The starting design was a nanobody that sat against a PqqD family protein from a Xanthomonadales bacterium, with CDR2 running along a target strand and reaching in among the neighbouring helices. Nothing here was made or tested in the laboratory, so every structure and binding effect is a prediction.

Target: MYQINPKVLKTPVEDGKILLLEPKTGMYYELDETSCHIFQLLSQGETSESIVQKLVENYDVSNHQAEEDYQLFLQQLIEKNIVFEG

Starting nanobody: DVQLVESGGGLVQPGGSLRLSCAASESISSLLDLAWYRQGPGEQRELVAVIYSFGMLSYADSVKGRFTISRDNAKNMVYLLMSNLRPEDTAVYYCNREGRTPWGQGTQVTVSS

Predicted structure:
């Protein structure tokens, strides 16, 4: 469904953070805690429904709020050429 | 209609530090694309740093490792902590939501010996 752009360079850094470099724009992205977890689930091929359910299970958030926040984050990843629909 | 006002600029020596502040007219807790831009003399405005959903941060290559963006939702503030400043960082700095207009007046940062 969604795939990580293979041209994006990924560097695991301390404390479980991930540093991404998008070479087309030269922008760096630092992912921590929740954003890193969502990114890893996307890279493993998890569905949007499964990811939202994990957010609800692991955080004090309603299903509606988790869905809204996740969809915005997914759109941000797509707009920044980190993720694409496969 | 959130209004964002920049402050904290000034004259600083190379290698110095400054913290810029961006005050919001109302709650920013739901805003997930808060950014700092800068425009040097005769240059186009460039994106410097953004804070996104779920704590994802982004930085331009030229400032990575030297600048830190952060937010304080309780105070409705966004910050840009600048360290190891260089003359090339001289610019008017703007706080805005990514890709949005209109721009504020900005805050001048001048790095000069």
């Amino acid at each position: 469904m969604y795939q990580i752009n293979p041209k994006v360079l990924k560097t695991p850094v301390e404390d479980g953070k991930i540093l991404l470099l998008e070479p087309k724009t030269g922008m760096y992205y630092e992912l921590d805690e929740t954003s890193c977890h969502i990114f890893q689930l996307l890279s493993q091929g998890e569905t949007s429904e499964s990811i939202v359910q994990k957010l609800v299970e692991n955080y004090d958030v309603s299903n509606h709020q988790a869905e809204e926040d996740y969809q915005l984050f997914l759109q941000q990843l797509i707009e920044k050429n980190i993720v694409f629909e496969g | 209609d959130v209004q964002l006002v920049e402050s904290g600029g000034g004259l600083v020596q190379p290698g110095g530090s400054l913290r810029l502040s961006c005050a919001a007219s109302e709650s920013i807790s739901s805003l997930l694309d808060l950014a700092w831009y800068r425009q040097g003399p005769g240059e186009q405005r460039e994106l410097v740093a953004v804070i996104y959903s779920f704590g994802m941060l982004s930085y331009a290559d030229s400032v990575k490792g030297r600048f830190t963006i952060s937010r304080d939702n309780a105070k409705n503030m966004v910050y840009l902590l600048m360290s190891n400043l260089r003359p090339e960082d001289t610019a008017v700095y703007y706080c805005n939501r990514e890709g949005r207009t209109p721009w504020g007046q900005g805050t001048q940062v001048t790095v000069s010996s």

Residues are numbered sequentially along each chain, not by an antibody scheme. The binder's Leu57 and Tyr59 paired backbone to backbone with the target's Glu30 and Tyr28. Phe54 of the binder lay among the target's Thr34, Ser35, Ile38, Asp69, Tyr70 and Phe73, while CDR1 and CDR3 met the helix carrying Gln76 and Lys80. Each variant was built on the best design so far, the reference, and compared with it.

Y59F, in CDR2, left predicted binding about the same. Phenylalanine kept the backbone hydrogen bond to the target's Tyr28, suggesting that the tyrosine hydroxyl added little. The reference stayed as it was.

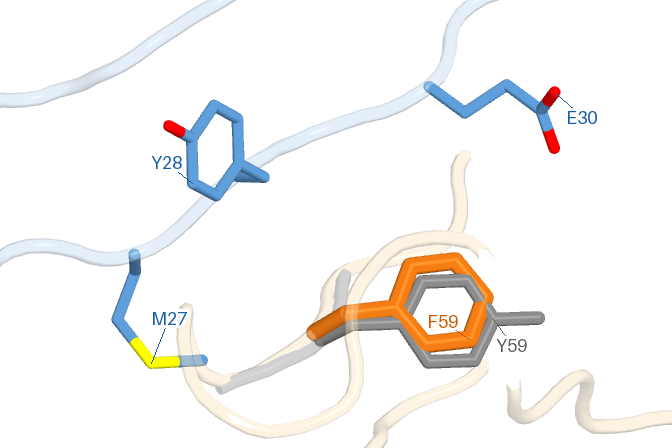
Y59F beside target Met27, Tyr28 and Glu30, with the old side chain gray, the new one orange and target residues blue. Here and below, any dashes link polar atoms that lie close in one sampled model; some don't hold up in repeat predictions, and the text doesn't count them.

The combination of L32Y, L57V, S58N and Y59E was predicted to bind far worse. No reliable pose emerged. Three replacements fell in the stretch paired with the target's strand and may have disturbed it, but none could be blamed individually.

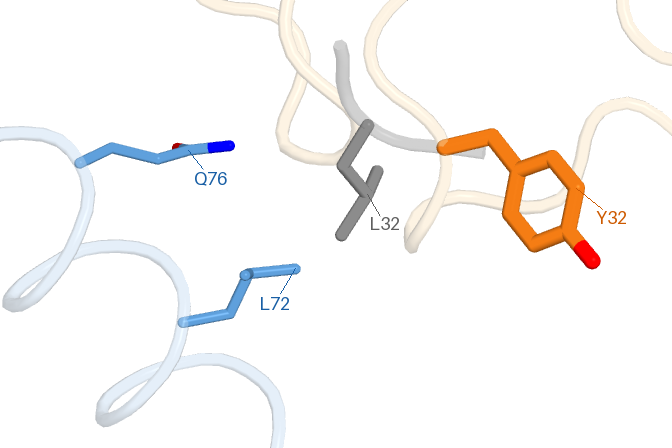
L32Y near target Leu72 and Gln76, overlaid on the reference pose.

With E98L, in CDR3, computed binding went down sharply. Glutamate had formed a salt bridge with the target's Lys80, which leucine cannot do. The variant had no dependable pose, so the lost charge pairing was only a possible cause.

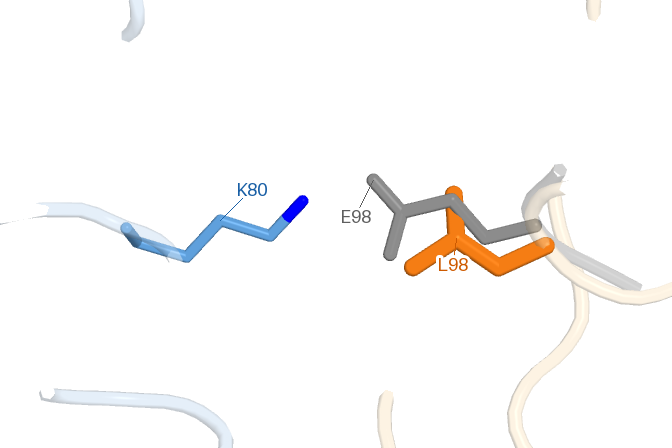
E98L near target Lys80, overlaid on the reference pose.

Together, L32S, Y52W, F54D and L57A were expected to reduce affinity greatly. The binding geometry became uncertain. Tyr52 had hydrogen-bonded to the target's Lys80, and Phe54 had occupied a largely hydrophobic pocket. Burying aspartate there, near the target's Asp69, would probably be costly, though it was not tried alone.

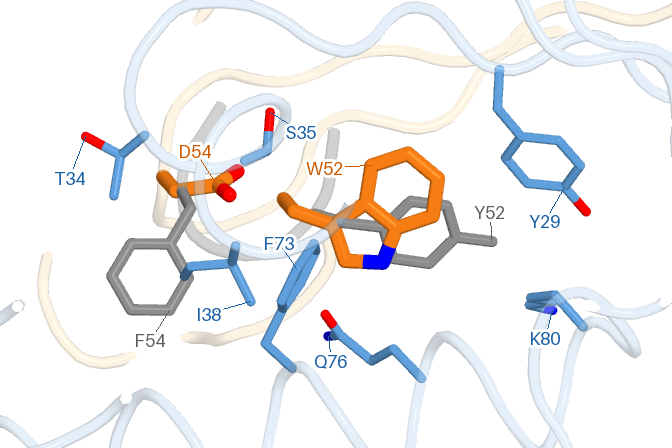
F54D and Y52W overlaid on the reference pose, with target Tyr29, Ile38, Phe73 and Lys80.

Y59T was predicted to weaken binding. The backbone bond to the target's Tyr28 disappeared, leaving only a glancing contact, although the binder's Phe54 gained a backbone-to-backbone bond with Ser35. Since phenylalanine had been tolerated, the ring may have helped hold this strand in place.

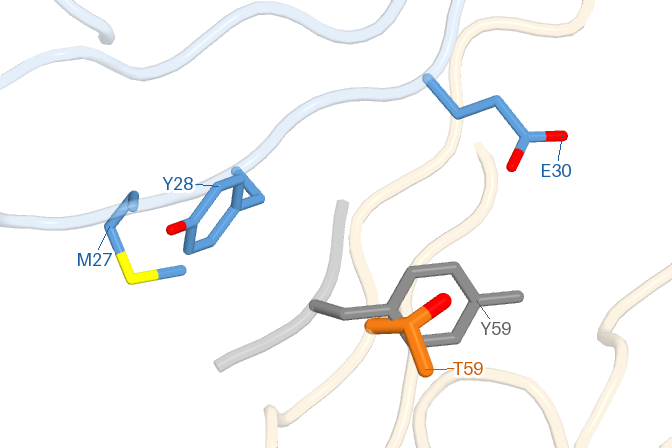
Y59T beside target Met27, Tyr28 and Glu30.

Predicted binding was much weaker with F54T. Threonine lost the ring's contacts with the target's Thr34, Ser35, Ile38, Asp69 and Tyr70, and lay instead against Leu72, Phe73 and Gln76, hydrogen-bonding to the glutamine. Next door, the binder's Ser53 lost its packing on Phe73 and its backbone bond to Gln76. A small polar side chain apparently could not fill the pocket.

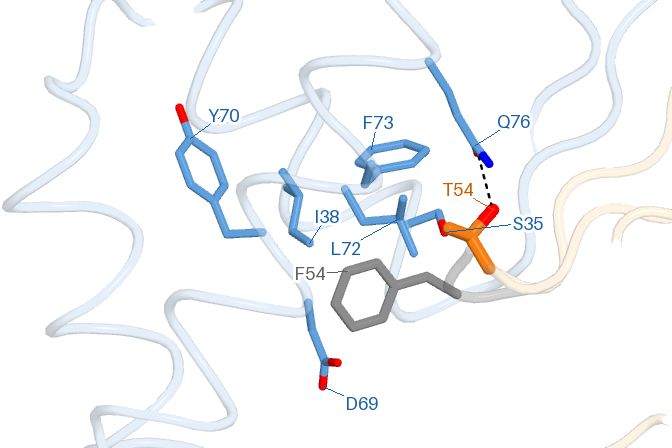
F54T among target Ser35, Ile38, Asp69, Leu72, Phe73 and Gln76.

A variant carrying S53Q, G55R, S58Y and Y59I was predicted to bind much worse. It could not be placed with confidence. Three small CDR2 residues had grown and the ring at 59 was gone, so crowding and lost support were both plausible.

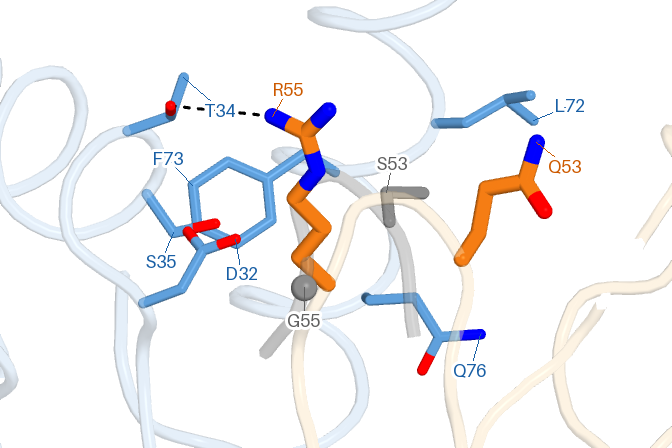
S53Q and G55R near target Asp32, Ser35, Phe73 and Gln76.

For Y52W, S53V, F54Y and L57I, computed binding dropped steeply. Again there was no trustworthy pose. Both aromatic positions stayed aromatic, so keeping the general chemistry was not enough in this combination.

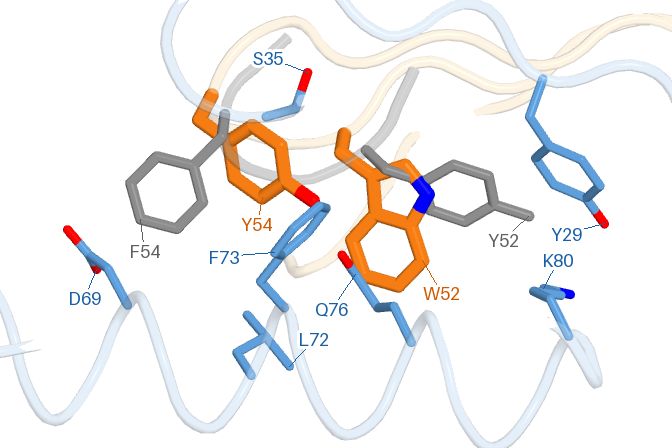
F54Y and Y52W overlaid on the reference pose, with target Tyr29, Ser35, Phe73 and Lys80.

F54N alone was expected to reduce affinity severely. No clear arrangement on the target remained. Like threonine, asparagine is smaller and more polar than phenylalanine, reinforcing the inference that the pocket needed hydrophobic bulk.

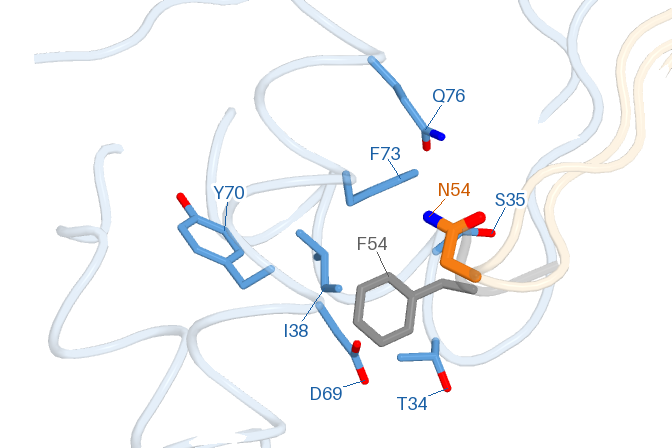
F54N overlaid on the reference pose, among target Ser35, Ile38, Tyr70 and Phe73.

L32T, in CDR1, was predicted to strengthen binding. Threonine still rested on the target's Leu72, but bonded to Gln76 through its side chain where leucine had used its backbone. That mix of methyl and hydroxyl may have suited this partly polar patch. The binder's Ser58 also gained a bond to the target's Tyr28 backbone, while the salt bridge from Glu98 to Lys80 vanished, so that bridge was not indispensable. This variant became the reference.

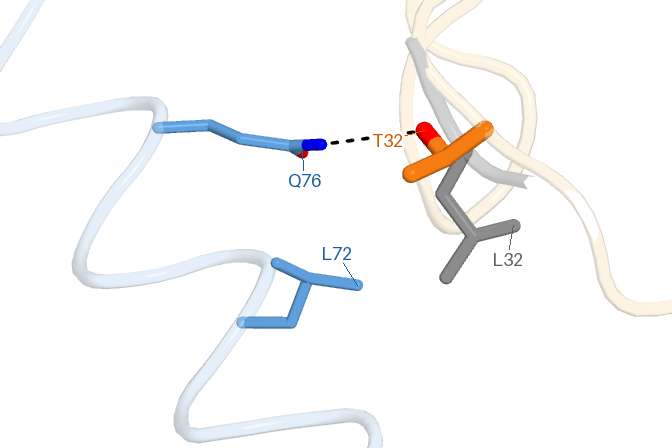
L32T beside target Leu72 and Gln76.

With S58A added, predicted binding was stronger. Alanine gave up the serine's new hydrogen bond but stayed against the target's Tyr29, and the Glu98 salt bridge returned. A methyl group perhaps suited that aromatic neighbour better than a hydroxyl did. The reference now carried L32T and S58A.

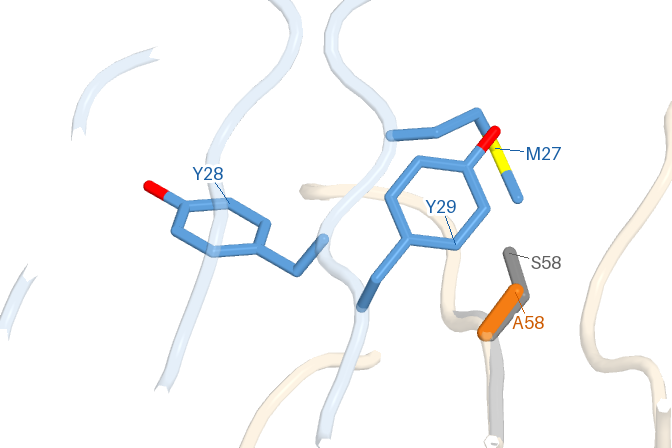
S58A beside target Met27, Tyr28 and Tyr29.

On this background, Y59F made no appreciable difference to computed binding. The backbone bond to the target's Tyr28 held, though the binder's framework Leu47 lost touch with Met27. Tyrosine was retained.

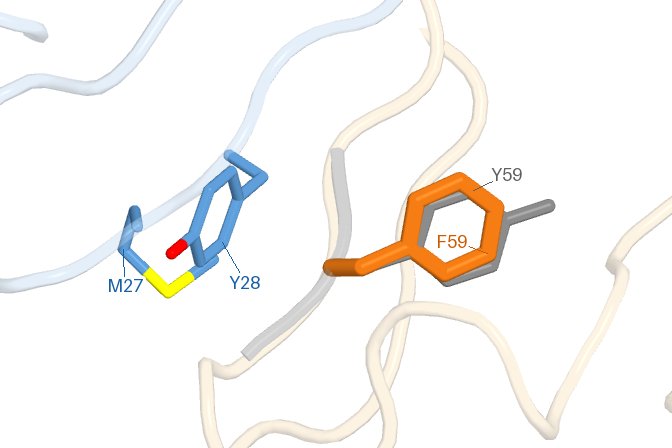
Y59F beside target Met27 and Tyr28.

T32S, G55V, A58V and E98D together were predicted to weaken binding greatly. The pose was unresolved. Valine might have strained the turn at Gly55, and the shorter aspartate might have fallen short of the target's Lys80, but these effects could not be separated.

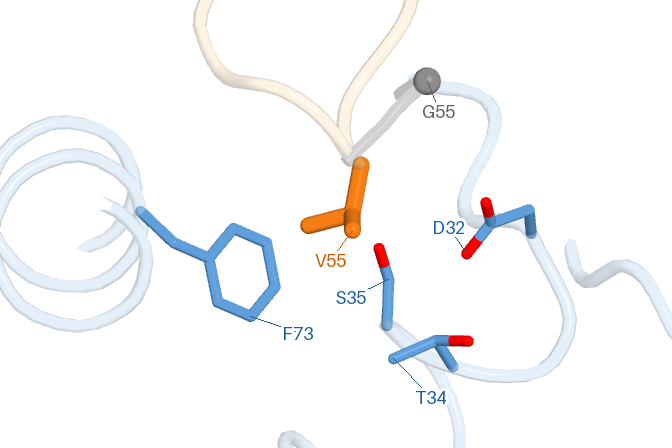
G55V near target Asp32, Thr34, Ser35 and Phe73.

Y59A was predicted to bind far worse. Its backbone bond to the target's Tyr28 survived, yet more distant contacts gave way: the binder's Thr32 left Leu72, Tyr52 left Tyr29, and Glu98 lost its bridge to Lys80. The ring at 59 therefore seemed to support the binder's overall seating.

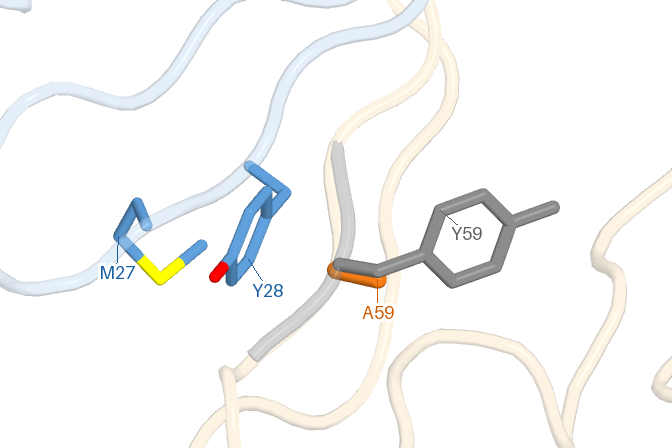
Y59A beside target Met27 and Tyr28.

Computed binding fell a long way with F54W, G55T, A58D and Y59L. No convincing pose was found. Tryptophan may have overfilled the pocket, but the variant also put a charge beside the target's Tyr29 and removed the ring at 59.

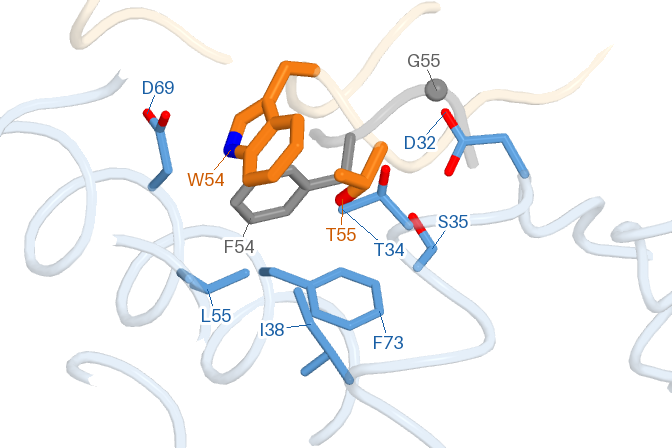
F54W and G55T near target Thr34, Ser35, Ile38, Asp69 and Phe73.

The set L31I, T32Y, S53L and G55D was expected to enhance affinity. Leu53 gave up serine's side-chain bond to the target's Gln76, kept the backbone one, and extended its packing from Phe73 to Asp69 and Leu72. Tyr32 lay on Leu72 and bonded to Gln76 through its backbone, while the binder's Asp33 lost its bond to that glutamine. Asp55, like the glycine before it, only brushed the target's Glu30 and Ser35, and position 31 made no lasting contact before or after. Broader hydrophobic coverage of the helix was a plausible explanation, though no replacement could take sole credit. All four were kept.

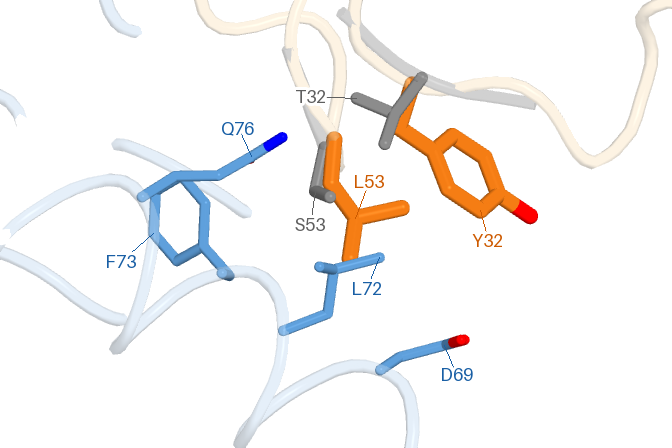
S53L and T32Y against target Asp69, Leu72, Phe73 and Gln76.

That variant was the best overall. It differed from the start by L31I, L32Y, S53L, G55D and S58A, had a confidently modelled interface, and was predicted to bind far better.

Final nanobody: DVQLVESGGGLVQPGGSLRLSCAASESISSIYDLAWYRQGPGEQRELVAVIYLFDMLAYADSVKGRFTISRDNAKNMVYLLMSNLRPEDTAVYYCNREGRTPWGQGTQVTVSS

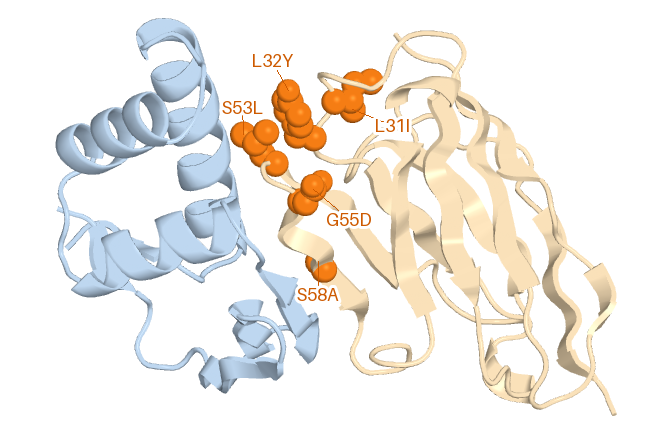
The final complex, target pale blue and binder pale orange, with side chains that differ from the start as orange spheres.

What, then, did this target want? The predictions favored phenylalanine at binder position 54, filling the pocket by the target's Ile38 and Phe73, and an aromatic ring at 59, on a strand paired with the target's Tyr28 and Glu30. They favored alanine over serine at 58 and glutamate over leucine at 98, opposite the target's Lys80. On the helix around Leu72 and Gln76, threonine worked at 32, as did tyrosine in a combination that included leucine at 53. The binder's Tyr52, Met56, Asp61 and Lys64 also carried the interface, although none was varied alone. The clearest things to avoid were small polar residues at 54 and small residues in place of the ring at 59.